Nanobody substitutions against a SarA/SarZ/Rot-like helix-turn-helix domain

Lysines and arginines lie among acidic and hydrophobic side chains at this site, so a binder faces the problem of covering nonpolar surface without stripping water from charges it cannot pair. The target is a transcriptional regulator SarA/SarZ/Rot-like helix-turn-helix domain-containing protein from Mammaliicoccus sciuri, and the sequence may be just one domain of it. Every structure and outcome here is a computed prediction, with no affinity measurement behind it.

Target sequence: MKVEEFIEYELHRKIFLTPIKDNYQLTRDELLLLGIFQKFDYINEVYLTDFIYLANKYQLHYTKPLKSLASKNFFKKKRLIEDERTVILYDINYRKINDIFNHINSEIFN

Starting nanobody (VHH): QVQLVESGGGLVQAGGSLRLSCAASGSISLDYTVGWYRQAPGKQRELVAAIDIFDDAVYADSVKGRFTLSRDNAKNTVYLQMNSLKPEDTAVYYCNVHDRPDYWGQGTQVTVSS

Modelled complex:
Amino acid sequence: MKVEEFIEYELHRKIFLTPIKDNYQLTRDELLLLGIFQKFDYINEVYLTDFIYLANKYQLHYTKPLKSLASKNFFKKKRLIEDERTVILYDINYRKINDIFNHINSEIFN
Amino acid sequence: QVQLVESGGGLVQAGGSLRLSCAASGSISLDYTVGWYRQAPGKQRELVAAIDIFDDAVYADSVKGRFTLSRDNAKNTVYLQMNSLKPEDTAVYYCNVHDRPDYWGQGTQVTVSS
Repeated sequence: MKVEEFIEYELHRKIFLTPIKDNYQLTRDELLLLGIFQKFDYINEVYLTDFIYLANKYQLHYTKPLKSLASKNFFKKKRLIEDERTVILYDINYRKINDIFNHINSEIFN
Repeated sequence: QVQLVESGGGLVQAGGSLRLSCAASGSISLDYTVGWYRQAPGKQRELVAAIDIFDDAVYADSVKGRFTLSRDNAKNTVYLQMNSLKPEDTAVYYCNVHDRPDYWGQGTQVTVSS
């Protein structure tokens, strides 16, 4: 990717993010984390440390948007019985994520 | 370059209070689960309390209602408020960050005299 192509993408990004926030109440950071969930190939239980590792690989902000997505019922959390430090994200609502992405593709990106 | 530093330990009379601090330096983020463990002489290290990225905390049954975990993200610090201390609480208290790999502090001594 040349820098001019990146700049053109960034200039158009604001045009897309406004209707995404207006129609789905999702910030840019929340939308990116939904994309991270999809990278787990529809696994229903994801270790929080694995999620954070992948989010950090892409240098994403995750603390506030992850807490916000939990409050919006995109996933649940539990602790391992044998090690209560270990947090697992489970009941990940991949159907809701996919429906949102499909609507964004059809209604915003064409 | 990544350091966890415990502080706030010491000698206290039974029924007293102490507040332990765990400060992270370097690139350690306290976004992960942060825990306090303790080890008394001749005993295995045990989990006392832990707090996760969602600010949900768990406590060992022996400390519920007496100990409170809190987080100050602005100071990158986690606190353990210990009230109504008992001689049984005497131990070295360790801060732990549950990451890849786990990070451990060097420990701070808490001694509760009868």

Numbering runs sequentially along each chain and follows no antibody convention. In the starting model, CDR1 lies against target I52, N56, Y62 and T63, while CDR2 spans target K67, K77, R79 and nearby hydrophobic residues. CDR3 reaches target D50 and joins binder T33 and Y37 around target R85. All substitutions are in the binder, and each mutant is built on and compared with the incumbent, the best design so far.

1. D55W+N96A. Binder D55 in CDR2 forms a salt bridge with target K67, and N96 in CDR3 hydrogen-bonds to and rests against target R85. Computed binding goes down, and the starting design stays. The mutant has no reliable pose from which to read contacts. Removing polar partners from basic residues is a plausible cost, but neither substitution can be blamed individually.

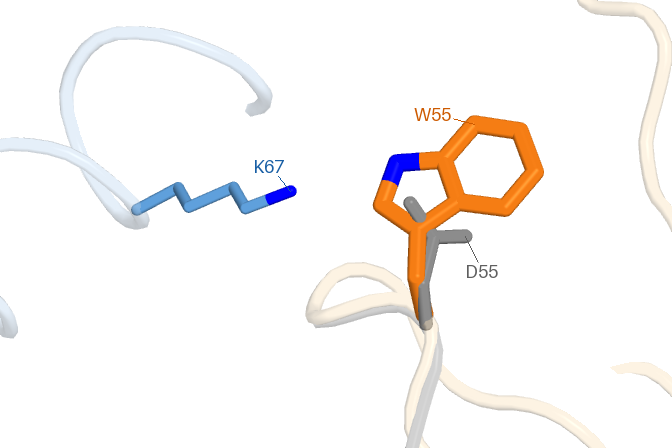
D55W near target K67, with the old side chain in gray, the new one in orange and the target in blue. Throughout, dashed lines are the polar contacts of just the one model drawn; the text follows the consensus of the predictions, so the two can differ.

2. D31E. In CDR1, D31 hydrogen-bonds to target Y62 and T63. The score is essentially level, so D31 is kept. The longer glutamate bonds to and packs against T63, while binder Y32 takes up contact with Y62 and binder T33 loses its bond to the backbone of target R85. The gains and losses seem to cancel.

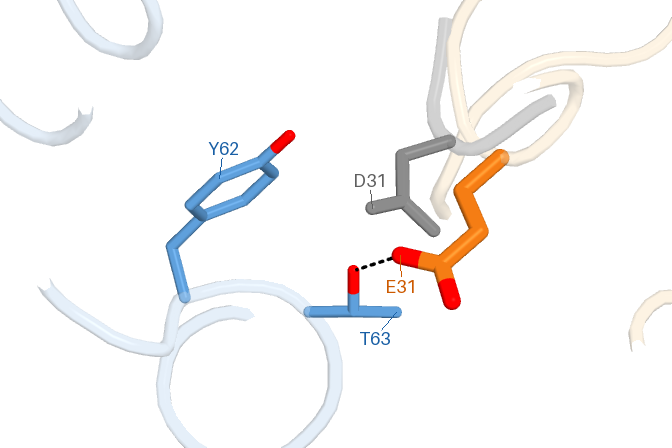
D31E with target Y62 and T63.

3. D56S+H98V. CDR2's D56 pairs with target K77 and makes a backbone hydrogen bond to target R79. CDR3's H98 lies against target R85 and hydrogen-bonds to T86. This mutant is inferior by the score and is dropped. Its placement on the target is uncertain. Serine lacks the charge and valine the hydrogen-bonding side chain, and either loss could matter.

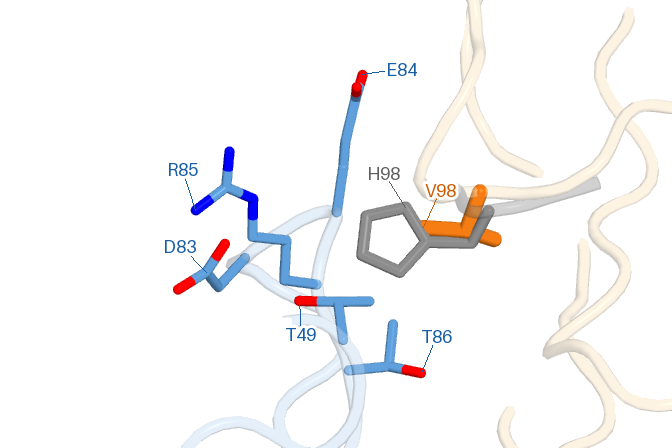
H98V beside target T49 and the loop from D83 to T86.

4. R100K. Binder R100, in CDR3, packs against target D50 and forms a salt bridge with it. Computed binding holds steady, and the incumbent is unchanged. Lysine preserves the bridge without the packing, which suggests that positive charge matters more here than the shape of arginine.

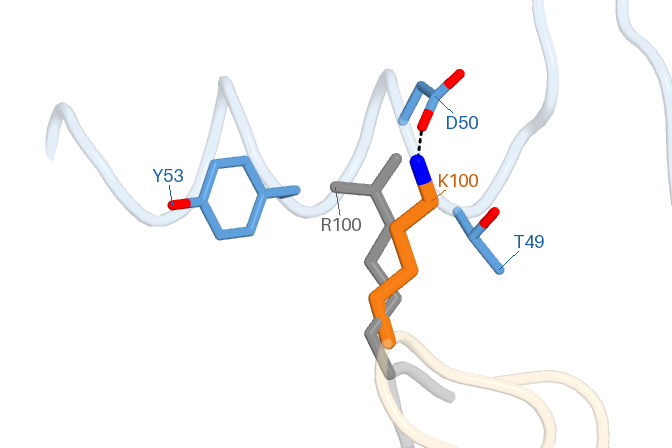
R100K with target T49, D50 and Y53.

5. D52G. CDR2's D52 sits against target R79 and V87, pairing its charge with R79. Computed binding goes down, and the aspartate stays. No dependable pose emerges. Glycine removes the carboxylate and its packing and may loosen the loop, so this mutant alone cannot say which effect counts.

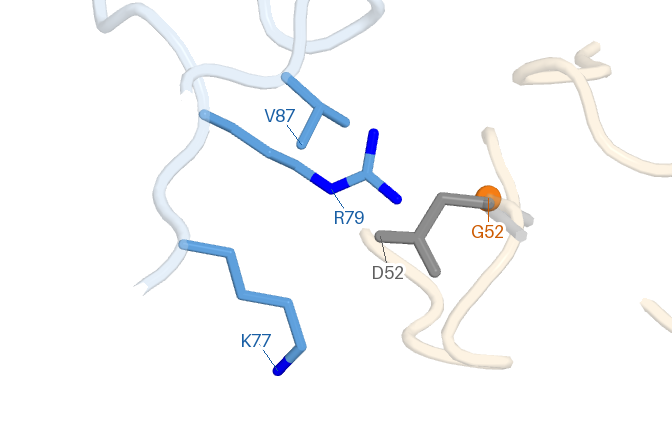
D52G with target K77, R79 and V87.

6. T33Q+F54Q. T33 in CDR1 touches target R85 and hydrogen-bonds to its backbone. F54 in CDR2 nestles among target L66, K67, F75, K77 and L89. By the score the pair is inferior, and it is discarded. The complex cannot be modelled with confidence. A polar amide should suit those leucines, the phenylalanine and the lysine stems poorly, although T33Q may contribute too.

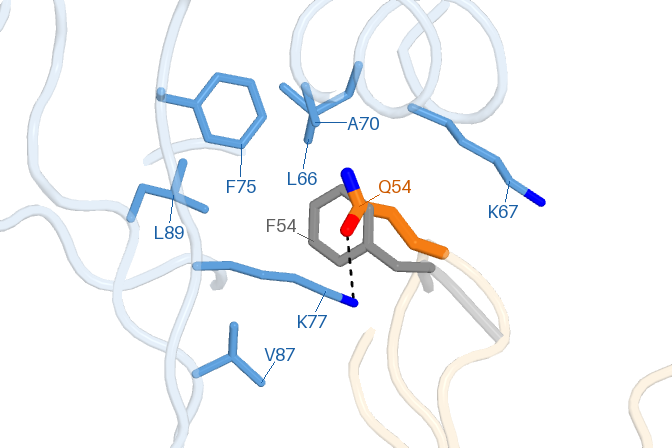
F54Q amid target L66, K67, A70, F75, K77, V87 and L89.

7. I51R+D55F. Within CDR2, I51 only grazes target R79, while D55 has its salt bridge to target K67. Computed binding is about the same, and neither substitution is adopted. R51 finds no lasting contact, and F55 lies against target K77, K78, R79 and V87. Binder I53 meanwhile leaves target Y62 and T63. New packing may offset the lost bridge, which is evidently dispensable in this combination.

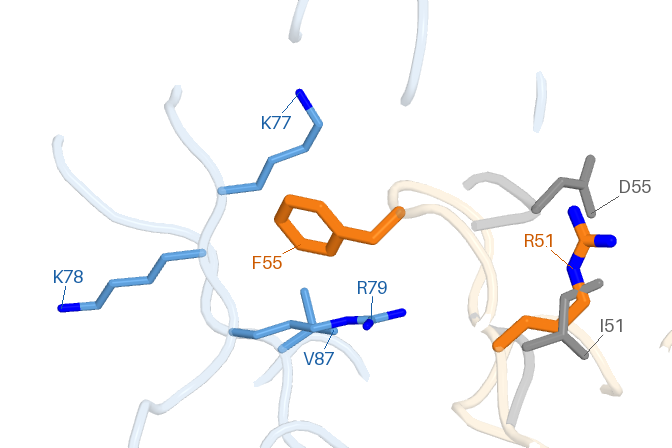
I51R+D55F with target K77, K78, R79 and V87, the old binder superposed on the new pose.

8. T33N. Binder T33 packs on target R85 and bonds to its backbone. The score barely moves, leaving the starting design in place. Asparagine merely brushes target R85 and V87, while binder D52 gains a salt bridge to target K77 and loses contact with V87. Threonine's bond appears to be either modest in value or readily compensated.

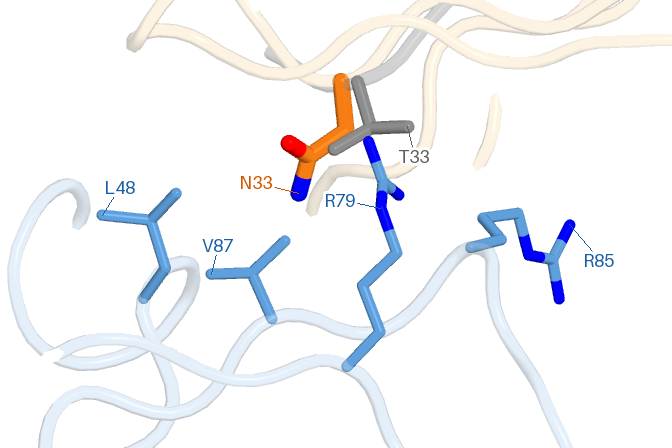
T33N with target L48, R79, R85 and V87.

9. D31N+V58W. D31 hydrogen-bonds to target Y62 and T63, and V58 in CDR2 rests on target R79. Computed binding goes up sharply, and this mutant becomes the incumbent. N31 makes a backbone hydrogen bond to Y62, and W58 covers target R79 and E84. Binder L47 and A50 now meet target R85, and binder D52 adds a bridge to target K77, although binder T33 loses its backbone bond. A broad indole suits the flat end of an arginine, and a neutral amide is cheaper to bury than a carboxylate. Either could help, but neither substitution is tested alone.

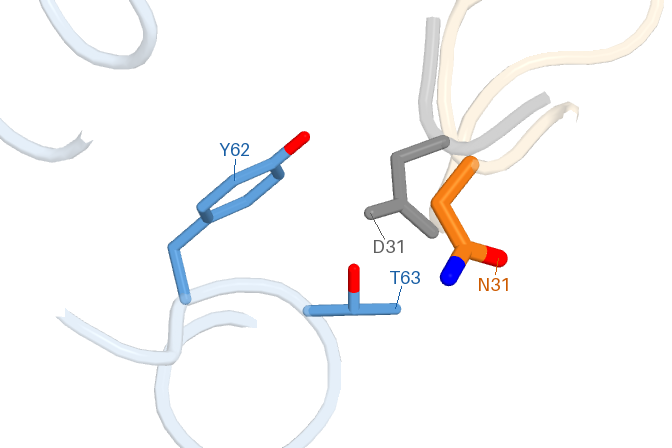
D31N with target Y62 and T63.

10. D102L. CDR3's D102 forms a salt bridge with target R85. Computed binding goes down steeply, so D102 is retained. Leucine makes no persistent target contact, binder N96 loses its hold on R85, and binder H98 leaves target T49. The aspartate probably both balances the arginine's charge and helps organize the loop around it.

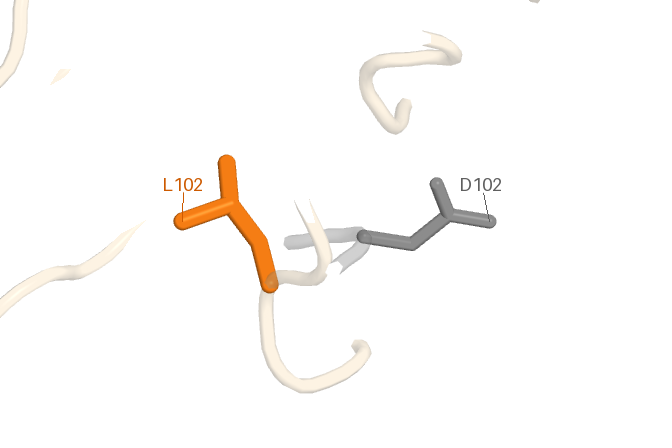
D102L with the old binder superposed on the new pose and no target residue near enough to draw.

11. G35F+D52G. G35 in CDR1 has no regular contact with the target, whereas D52 now bridges to target K77 and R79. The mutant is far inferior by the score and is set aside. It yields no trustworthy pose. D52G is already unfavorable alone in mutant 5, so any added cost of a bulky ring at position 35 is unknown.

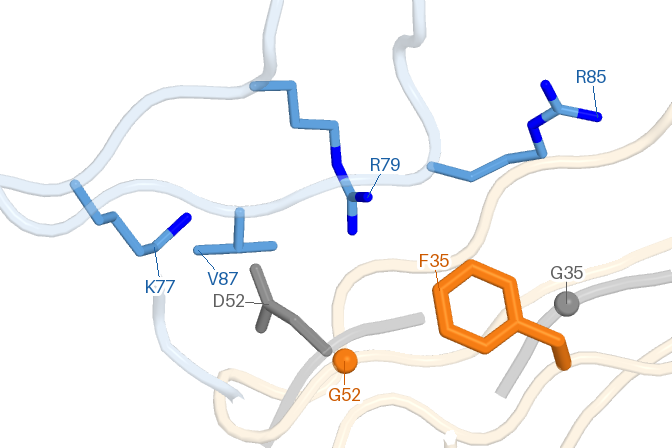
G35F+D52G with target K77, R79, R85 and V87.

12. D52N. Binder D52 pairs with target K77 and R79 and packs against the latter. There is a large drop in computed binding, and the incumbent stands. Again the pose is unresolved. Asparagine has nearly the size and shape of aspartate, so together with the glycine result this points to negative charge as the property needed beside these basic residues.

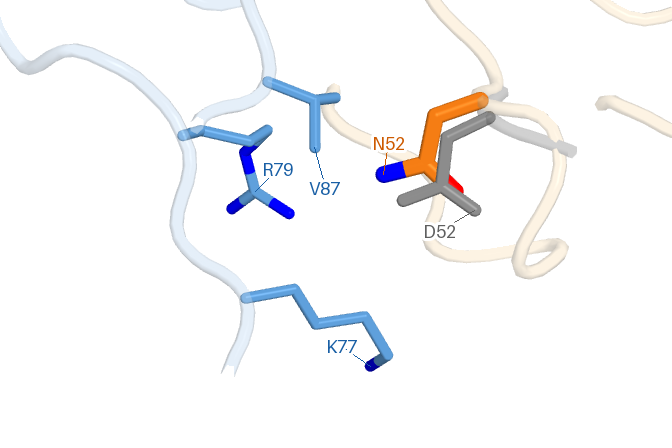
D52N with target K77, R79 and V87.

13. Y32R. In the incumbent, CDR1's Y32 packs against target I52. Computed binding goes up, and R32 is carried forward with N31 and W58. Arginine keeps the I52 contact and adds a hydrogen bond to target Y62. The likely advantage is a side chain with a nonpolar stem for packing and a flexible reach for donating hydrogen bonds.

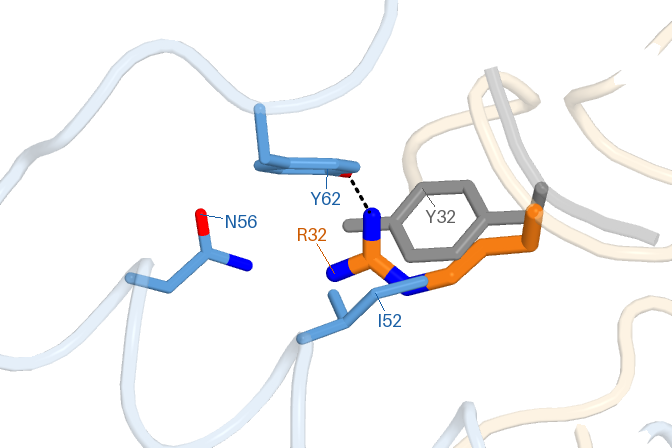
Y32R with target I52, N56 and Y62.

14. A50P. Binder A50, at the start of CDR2, touches target R85. Proline is superior by the score and joins the incumbent. It too packs on R85, and binder F54 gains contact with target L89. However, binder N96 disengages from R85, and H98 loses its hydrogen bond to target T86. The ring may fit better or stiffen the base of the loop, but the contacts do not clearly explain the gain.

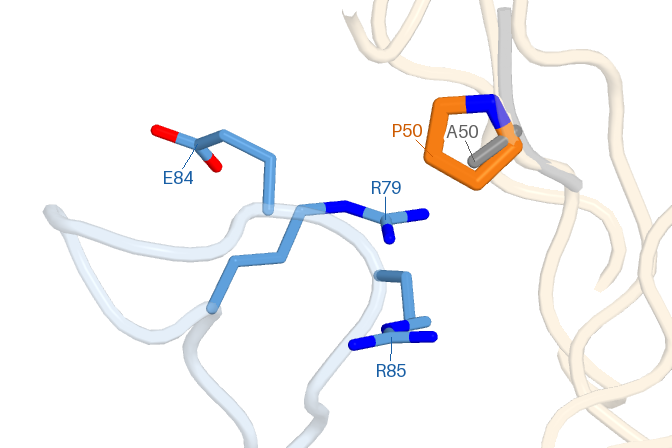
A50P with target R79, E84 and R85.

15. R32Q+D52S. Binder R32 packs on target I52 and bonds to Y62, while binder D52 bridges to target K77 and R79. Computed binding goes down by a wide margin, and both residues stay as they are. Q32 hardly reaches Y62, and S52 only skims target R79 and V87. Losing the charge at position 52 fits the other results there, though R32Q may share the cost.

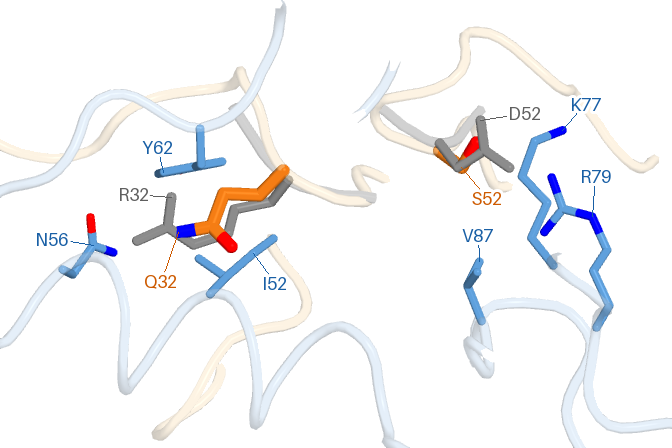
R32Q+D52S with target I52, N56, Y62, K77, R79 and V87.

16. R100I. Binder R100 now lies against target T49 and Y53 while bridging to target D50. The score places this mutant as inferior, and arginine remains. Isoleucine keeps only the T49 contact. Since lysine is tolerated in the starting design, the lost charge pair is the likeliest cause, perhaps along with the shorter reach.

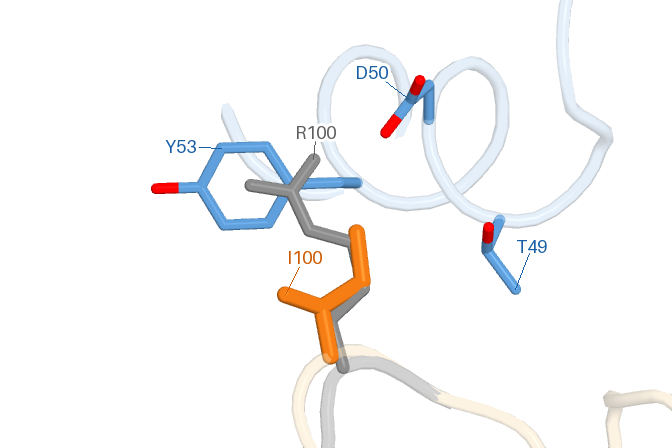
R100I with target T49, D50 and Y53.

The best design is mutant 14, carrying D31N+Y32R+A50P+V58W. Its interface is modelled with confidence, and its computed binding is far superior to that of the starting nanobody.

Final nanobody: QVQLVESGGGLVQAGGSLRLSCAASGSISLNRTVGWYRQAPGKQRELVAPIDIFDDAWYADSVKGRFTLSRDNAKNTVYLQMNSLKPEDTAVYYCNVHDRPDYWGQGTQVTVSS

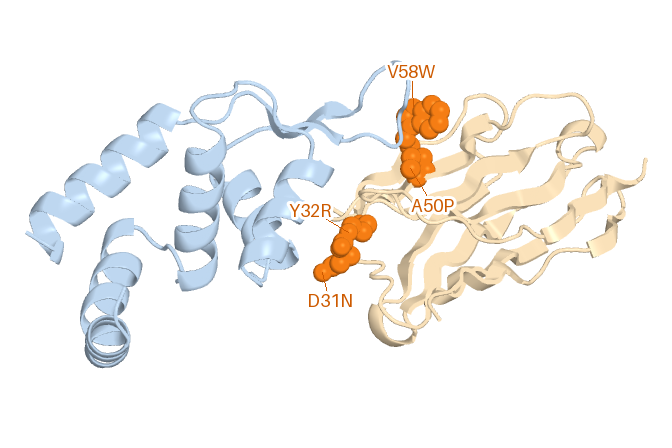
The whole final complex, with the target in pale blue, the binder in pale orange and side chains that differ from the start as orange spheres.

The predictions favor, above all, well-placed complementary charges: aspartate at binder position 52 for target K77 and R79, aspartate at 102 for target R85, and arginine or lysine at 100 for target D50. Around these they favor arginine at binder 32, reaching target I52 and Y62, and proline at binder 50, against target R85. Binder N31 by target Y62 and W58 over target R79 and E84 are supported as a pair.

Binder F54 in the hydrophobic patch, D56 at target K77 and H98 by target R85 look worth keeping, though each is changed only alongside another residue. Positions 33 and 55 show some latitude. The substitutions most clearly disfavored are those that remove the charge at binder 52, 100 or 102, even when, as with D52N, the shape is nearly preserved.